The target is a growth inhibitor from Halobacteria.

Target sequence: MTDRAYSRGAVIKGPDLFGPHAHRPYVCLSTDSPPFRDEEAVYAAVTTTRRSEAIPLADEEFTSGGLPRESYVNPWVLTTIKHADIADTEGHLSDETVETVARAAGSHLGVFD

Starting binder sequence: QHFNYSPTPGTTPKELLRALRNFLRILRVAKREGDDAAAAAAAAVLEEILQALKDHHQRGTLSADQFESYQDYYKAYLRVINN

Predicted complex (target, then binder):
């Protein structure tokens, strides 16, 4: 079994498409099934601003790594990020936390499970 | 019981930042749980990592983004140990 460099639950440094920074964190939500998975995946944006419906990324949510400041994932802020544009990996979330984020994202897209 | 990690002069900035992220989380959890021995051990490792990153900066081997991360983590570390 080959480990994927940016597996589901990876927290990565991607391009800041929404603000003034060169990079910002994102959470990989994609399973292995989408086409072109070796080149890109779908991510949810992470922010330090608390908003309604945002999911906190407490230290206990990480199986490895972490973030320096209190952080939240916005499951309604979804984007494709190419692996070539990823600057670094910040950490990895537990499967349970990733599932919570993915279900919230699906709900915001009108998919109820 | 104690962490078995020590950076060398050859440890890259990416490797140091990865370790930094892990050990800061470990320190925060240890402090929250009142595990003084684990907290002291994690803090000692963090001091070595932060010094190694500072050395990289002085040699010009950190990118601007890596230096920003170092500063963010150093500040976060100080908040934890001065609490």
């Amino acid at each position: 079994m080959t480990d994927r460099a940016y597996s589901r639950g990876a927290v990565i440094k991607g391009p800041d498409l929404f603000g003034p920074h060169a990079h910002r964190p994102y959470v990989c939500l994609s399973t292995d099934s989408p086409p072109f998975r070796d080149e890109e995946a779908v991510y949810a944006a992470v922010t330090t601003t608390r908003r309604s419906e945002a999911i906190p990324l407490a230290d206990e949510e990480f199986t490895s790594g972490g973030l320096p400041r209190e952080s939240y994932v916005n499951p309604w802020v979804l984007t494709t990020i190419k692996h070539a544009d990823i600057a670094d990996t910040e950490g990895h979330l537990s499967d349970e936390t990733v599932e919570t984020v993915a279900r919230a994202a699906g709900s915001h897209l009108g998919v109820f499970d | 019981q104690h962490f078995n990690y020590s950076p060398t002069p050859g440890t890259t900035p990416k490797e140091l930042l990865r370790a930094l992220r892990n050990f800061l989380r470990i320190l925060r959890v240890a402090k929250r749980e009142g595990d003084d021995a684990a907290a002291a051990a994690a803090a000692a490792v963090l001091e070595e990592i932060l010094q190694a990153l500072k050395d990289h900066h002085q040699r010009g081997t950190l990118s601007a983004d890596q230096f920003e991360s170092y500063q963010d983590y150093y500040k976060a570390y100080l908040r934890v140990i001065n609490n």

Every structure here was computed, and every binding outcome is a prediction rather than a measurement.

The first round made the mutation D65L in the binder's third helix, where the aspartate formed a salt bridge with target K13. The variant was predicted to bind better and became the working design. The leucine lay against target K13, H23 and A87. A lysine has a long hydrocarbon stem beneath its charge, and covering this along with the neighboring ring and methyl group was probably worth more than the ion pair.

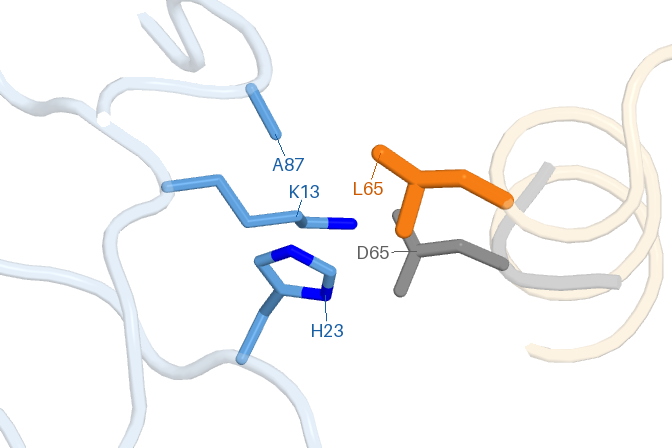
D65L beside target K13, H23 and A87, with the old side chain in gray, the new one in orange and target residues in blue. The close-ups each come from a single predicted structure, whose polar contacts are dashed; only those that persist from model to model count as bonds in the text.

The second round combined R21D/R28Y/L65K. In the binder's first helix, R21 formed salt bridges with target D88 and E90, and R28 paired with target D59 while hydrogen bonding to the backbone of L67 and P68. Binder L65 held its new patch. Predicted binding was far worse, and the variant could not be placed reliably on the target. Charge offered a plausible explanation, since an aspartate would face two acids and a lysine would face target K13, but the individual effects could not be separated.

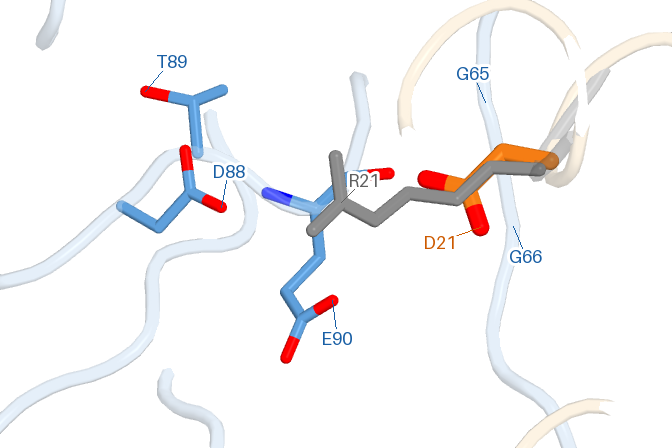
R21D, overlaid on the working design's pose, near target D88, T89 and E90.

Next came L65D/Y73F, restoring the original aspartate and changing a third-helix tyrosine that rested on target L67 and P68 and hydrogen bonded to the backbone of G66. This pair was predicted to bind worse. D65 regained its salt bridge with target K13 and added a hydrogen bond to H23, while F73 kept the ring contacts without the backbone bond. Reversing the first round could have explained the decline by itself, so the value of the hydroxyl remained uncertain.

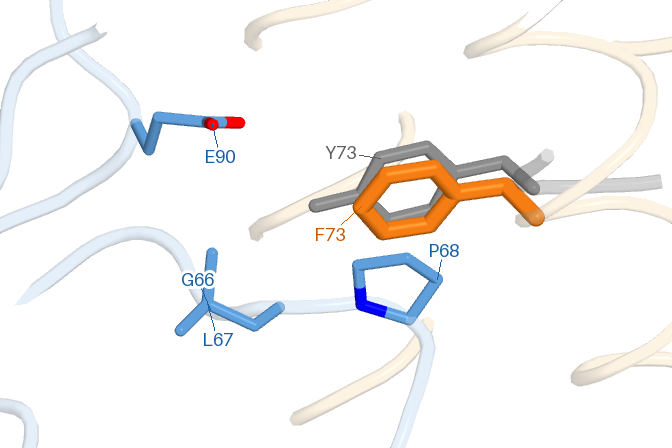
Y73F with target G66, L67, P68 and E90.

R32I replaced a first-helix arginine that formed salt bridges with target D59 and E60. The model predicted worse binding. Isoleucine made no lasting contact with the target, and binder L65 also lost touch with target A87. The acidic pair apparently needed a partner with both length and positive charge.

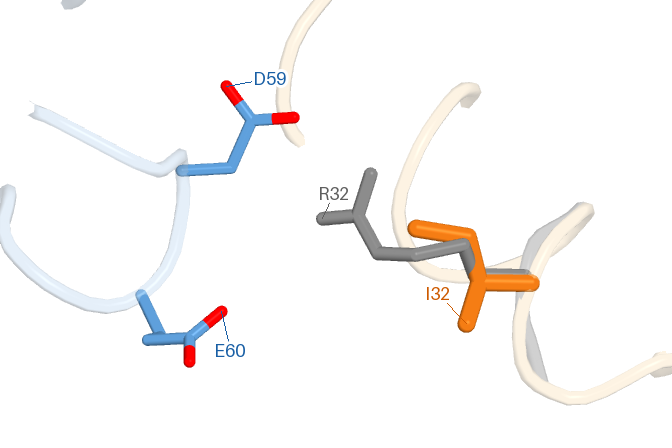
R32I opposite target D59 and E60.

The fifth round changed the same arginine, the partner of target D59 and E60, through R32Y. This variant was predicted to bind far worse, with no dependable bound arrangement. Tyrosine could not supply the charge, and its rigid ring may also have been harder to accommodate than isoleucine.

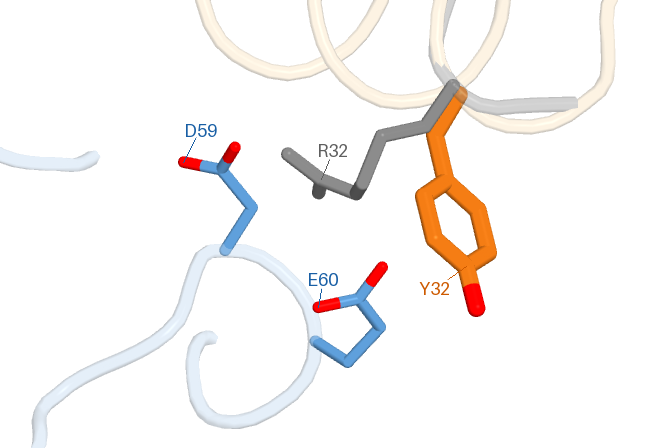
R32Y, overlaid on the working design's pose, with target D59 and E60.

R21Y/N22S/L65V altered three binder contacts. Besides its salt bridges, R21 lay against target G65 and hydrogen bonded to the backbone of T89. N22 bonded to the backbone of target G65, and L65 covered the patch around target K13. The prediction was for far worse binding, and the binder's position became uncertain. Losing the arginine's charge was a likely contributor, although the shorter serine and valine might also have fallen short of their partners.

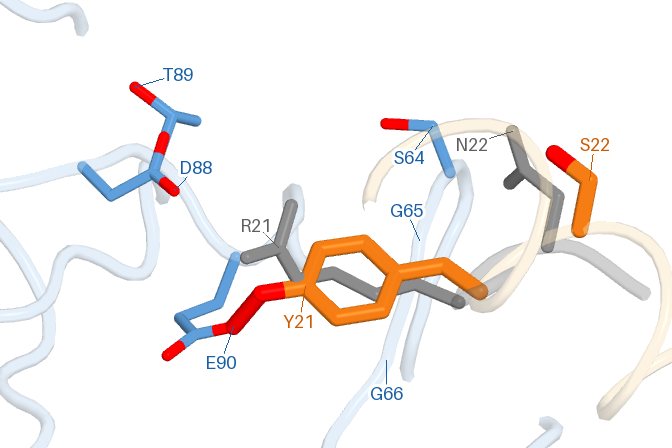
R21Y and N22S among target S64, G65, D88, T89 and E90.

The seventh round, R21L/N22F/R25Q, was confined to the first helix. Along with R21 and N22, it changed binder R25, which lay along target D59, F62 and S64 and hydrogen bonded to the backbone of G65. It was predicted to bind far worse and yielded no trustworthy complex. Removing two positive charges and placing hydrocarbon near acids and backbone polar groups probably suited this surface poorly.

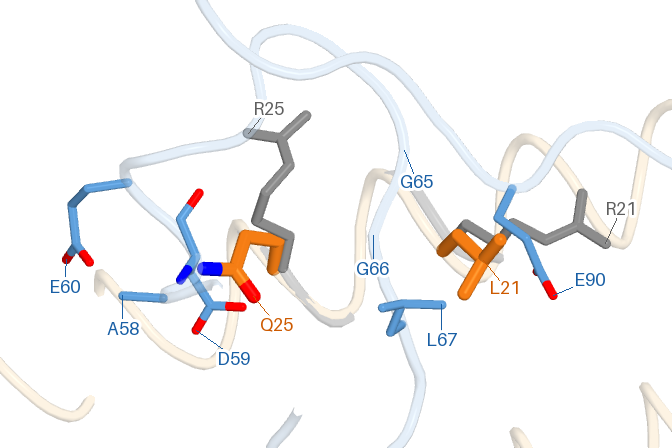
R25Q and R21L, overlaid on the working design's pose, near target D59, G65, G66 and E90.

A76S added a hydroxyl to a third-helix alanine that touched target P68. Predicted binding was about the same, and the mutation was not kept. Serine preserved the contact and gained a hydrogen bond to that proline's backbone, while binder L65 lost its contact with target A87. A new hydrogen bond may bring little when it merely replaces one to water.

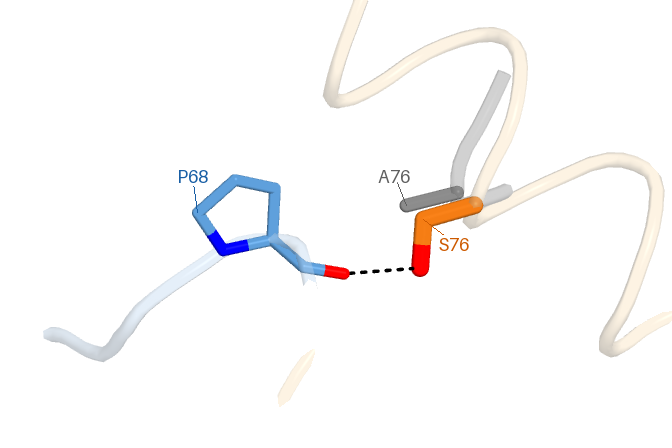
A76S next to target P68.

The ninth round paired V29I/V80A. Binder V29, in the first helix, only grazed target D59 and E60, and V80, in the third, had no persistent target contact. The variant was predicted to bind better, and both mutations entered the working design. I29 now sat against the two acidic residues, while A80 remained out of contact. Isoleucine's extra carbon plausibly filled a small gap, though an indirect contribution from V80A could not be excluded.

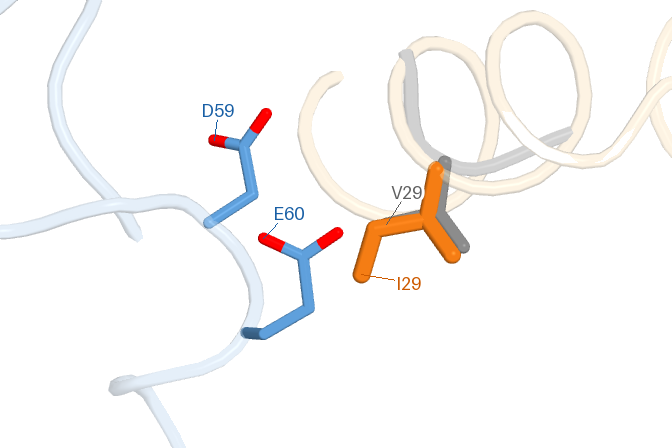
V29I alongside target D59 and E60.

R25Y/L65Y/R79Y introduced three tyrosines. Binder R25 had lain across the target's D59, F62 and S64, L65 had touched target K13 and H23, and R79, in the third helix, had only brushed target P68 and R69. Binding was predicted to be far worse, and no convincing placement emerged. The rings may have crowded sites fitted to more flexible or smaller side chains, and two positive charges were lost as well.

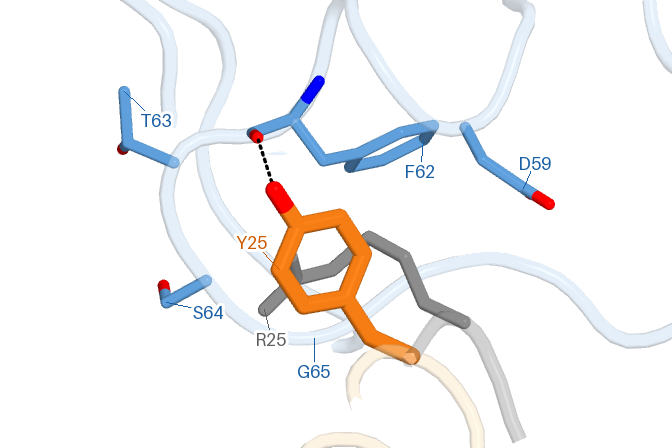
R25Y with target D59, F62, T63, S64 and G65.

The eleventh round tested N22D alone, at the binder asparagine that hydrogen bonded to the backbone of target G65. Predicted binding was essentially unchanged, so the working design kept its asparagine. Aspartate also bonded to that backbone, suggesting that a side-chain oxygen, which both residues offer, was sufficient.

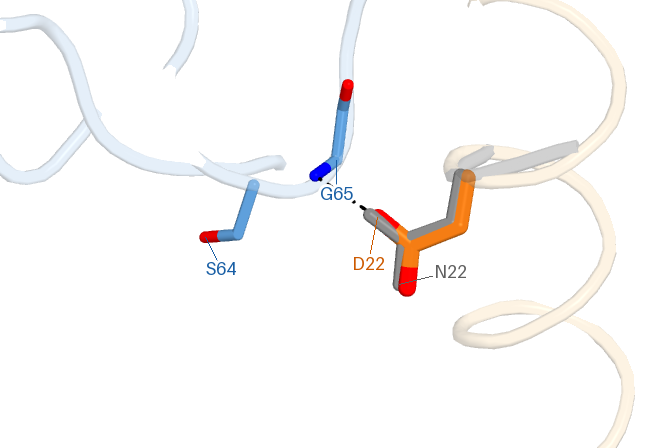
N22D near target S64 and G65.

R21Y/R25N/R79V removed three binder arginines: the partner of target D88 and E90, the one bonded to the backbone of target G65, and the one at the fringe near target P68. The result was predicted to bind far worse, without a well-defined position on the target. Given how little R79 touched, the loss of R21 and R25 was the likelier cause, though neither had been changed alone.

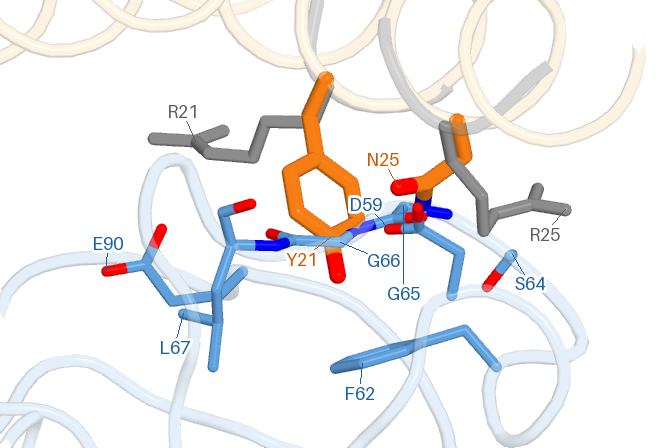
R21Y and R25N, overlaid on the working design's pose, near target D59, F62, G65 and E90.

In I29T/R32T/L65F, the first two mutations replaced binder residues resting on target D59 and E60, and the third enlarged the leucine beside target K13 and H23. This combination was predicted to bind far worse. Neither threonine held a contact, although F65 spread across target K13, H23, A87 and D88. Binder Y73 gained a hydrogen bond to target E90 and binder R79 one to the backbone of target P68, while binder S69 lost its bond to target K13. The gains apparently could not repay the loss of contact with the acidic pair.

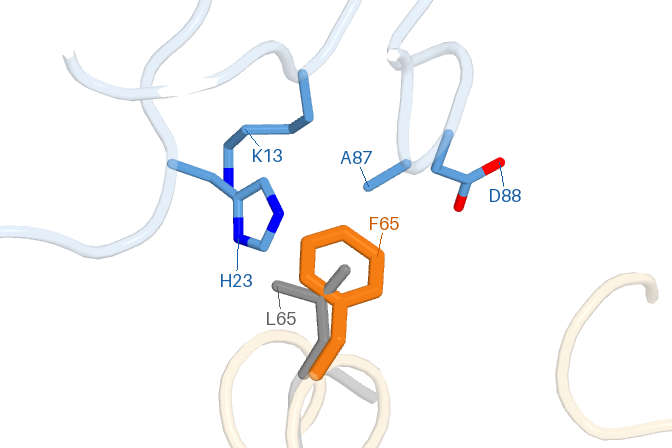
L65F with target K13, H23, A87 and D88.

The fourteenth round made R18Q/N22D/Y74K. Neither R18 in the binder's first helix nor Y74 in its third had a stable target contact, while N22 bonded to the backbone of target G65. The variant was predicted to bind better, and all three mutations were carried forward. Q18 lightly touched target S64, G65 and T89, D22 kept the backbone bond, and K74 made no contact. Since N22D alone had been neutral, the gain presumably involved one or both of the others, but the contacts did not explain it.

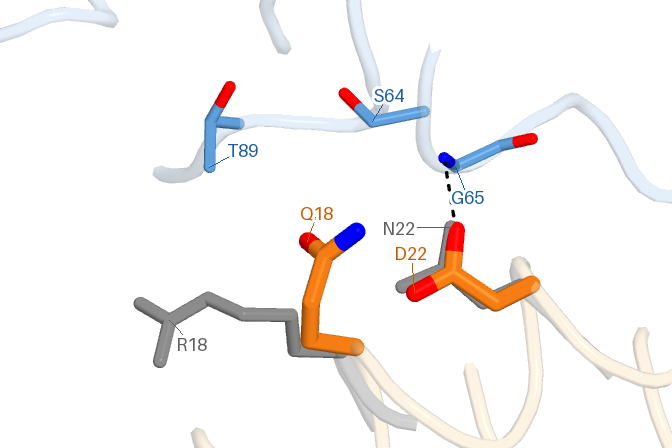
N22D and R18Q near target S64, G65 and T89.

Y77F removed the hydroxyl from a third-helix tyrosine that had no regular contact with the target. The variant was predicted to bind about as well as the working design and was set aside. F77 also stayed clear of the target, and the loss of binder L65's contact with target H23 had no evident cost.

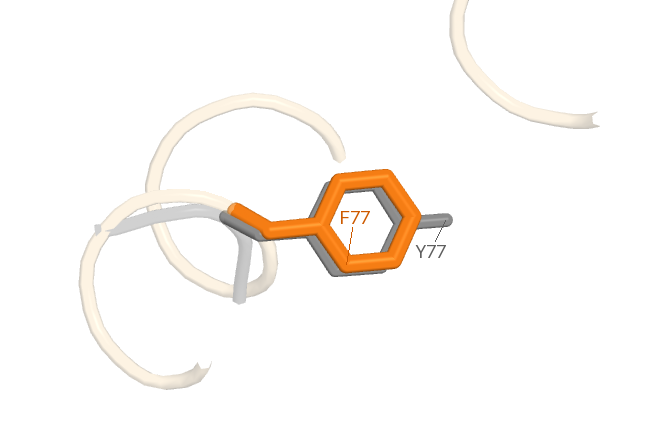
Y77F, with no target residue close enough to be drawn.

R32L again replaced the binder arginine that lay against target D59 and formed salt bridges with D59 and E60. Worse binding was predicted. Leucine made only glancing contact with target E60. As with isoleucine and tyrosine, the missing positive charge was the simplest explanation.

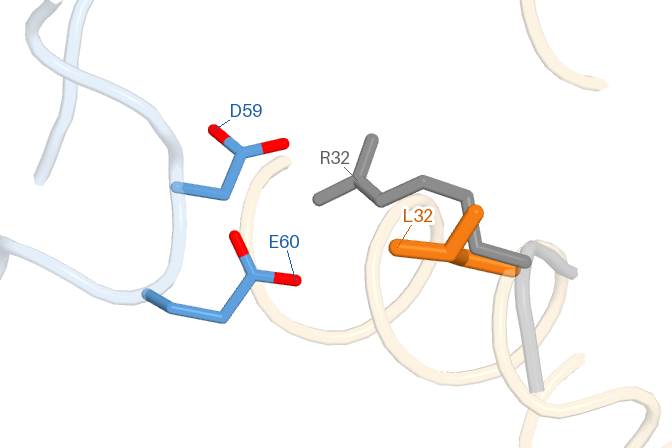
R32L facing target D59 and E60.

The best design was therefore the one from the fourteenth round, carrying R18Q/N22D/V29I/D65L/Y74K/V80A. It was predicted to bind far better than the starting binder, with a confidently modelled interface.

Final binder sequence: QHFNYSPTPGTTPKELLQALRDFLRILRIAKREGDDAAAAAAAAVLEEILQALKDHHQRGTLSALQFESYQDYKKAYLRAINN

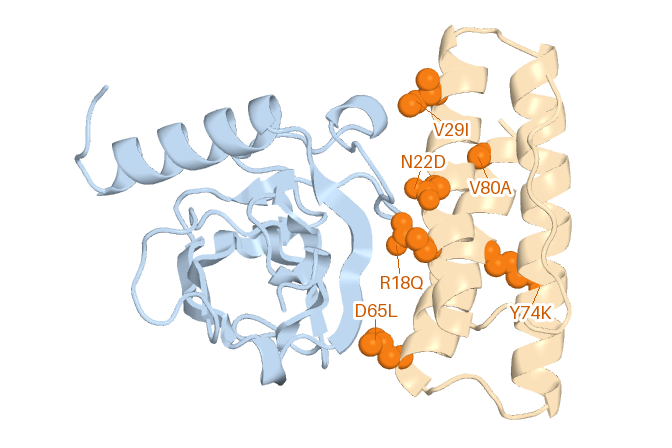
The final complex, with the target in pale blue, the binder in pale orange and side chains that differ from the start as orange spheres.

For this target, the predictions favored long, positively charged side chains along the binder's first helix: R21 toward target D88 and E90, R25 along target D59, F62 and S64, R28 toward target D59, and R32 toward target D59 and E60. The evidence was most direct for R32, since the others were changed only in combinations. Between them, binder position 22 accepted asparagine or aspartate for its bond to the target's G65 backbone, and isoleucine appeared to suit position 29.

On the third helix, the predictions favored leucine over aspartate at position 65, against target K13, H23 and A87. Binder S69 bonded to target K13, D72 paired with target R69, and Y73 and a small residue at 76 rested on target P68, although S69 and D72 were never varied. The changes to avoid were uncharged replacements for R32 and combinations that stripped arginines from the acidic patches, while an extra hydrogen bond alone did not ensure better predicted binding.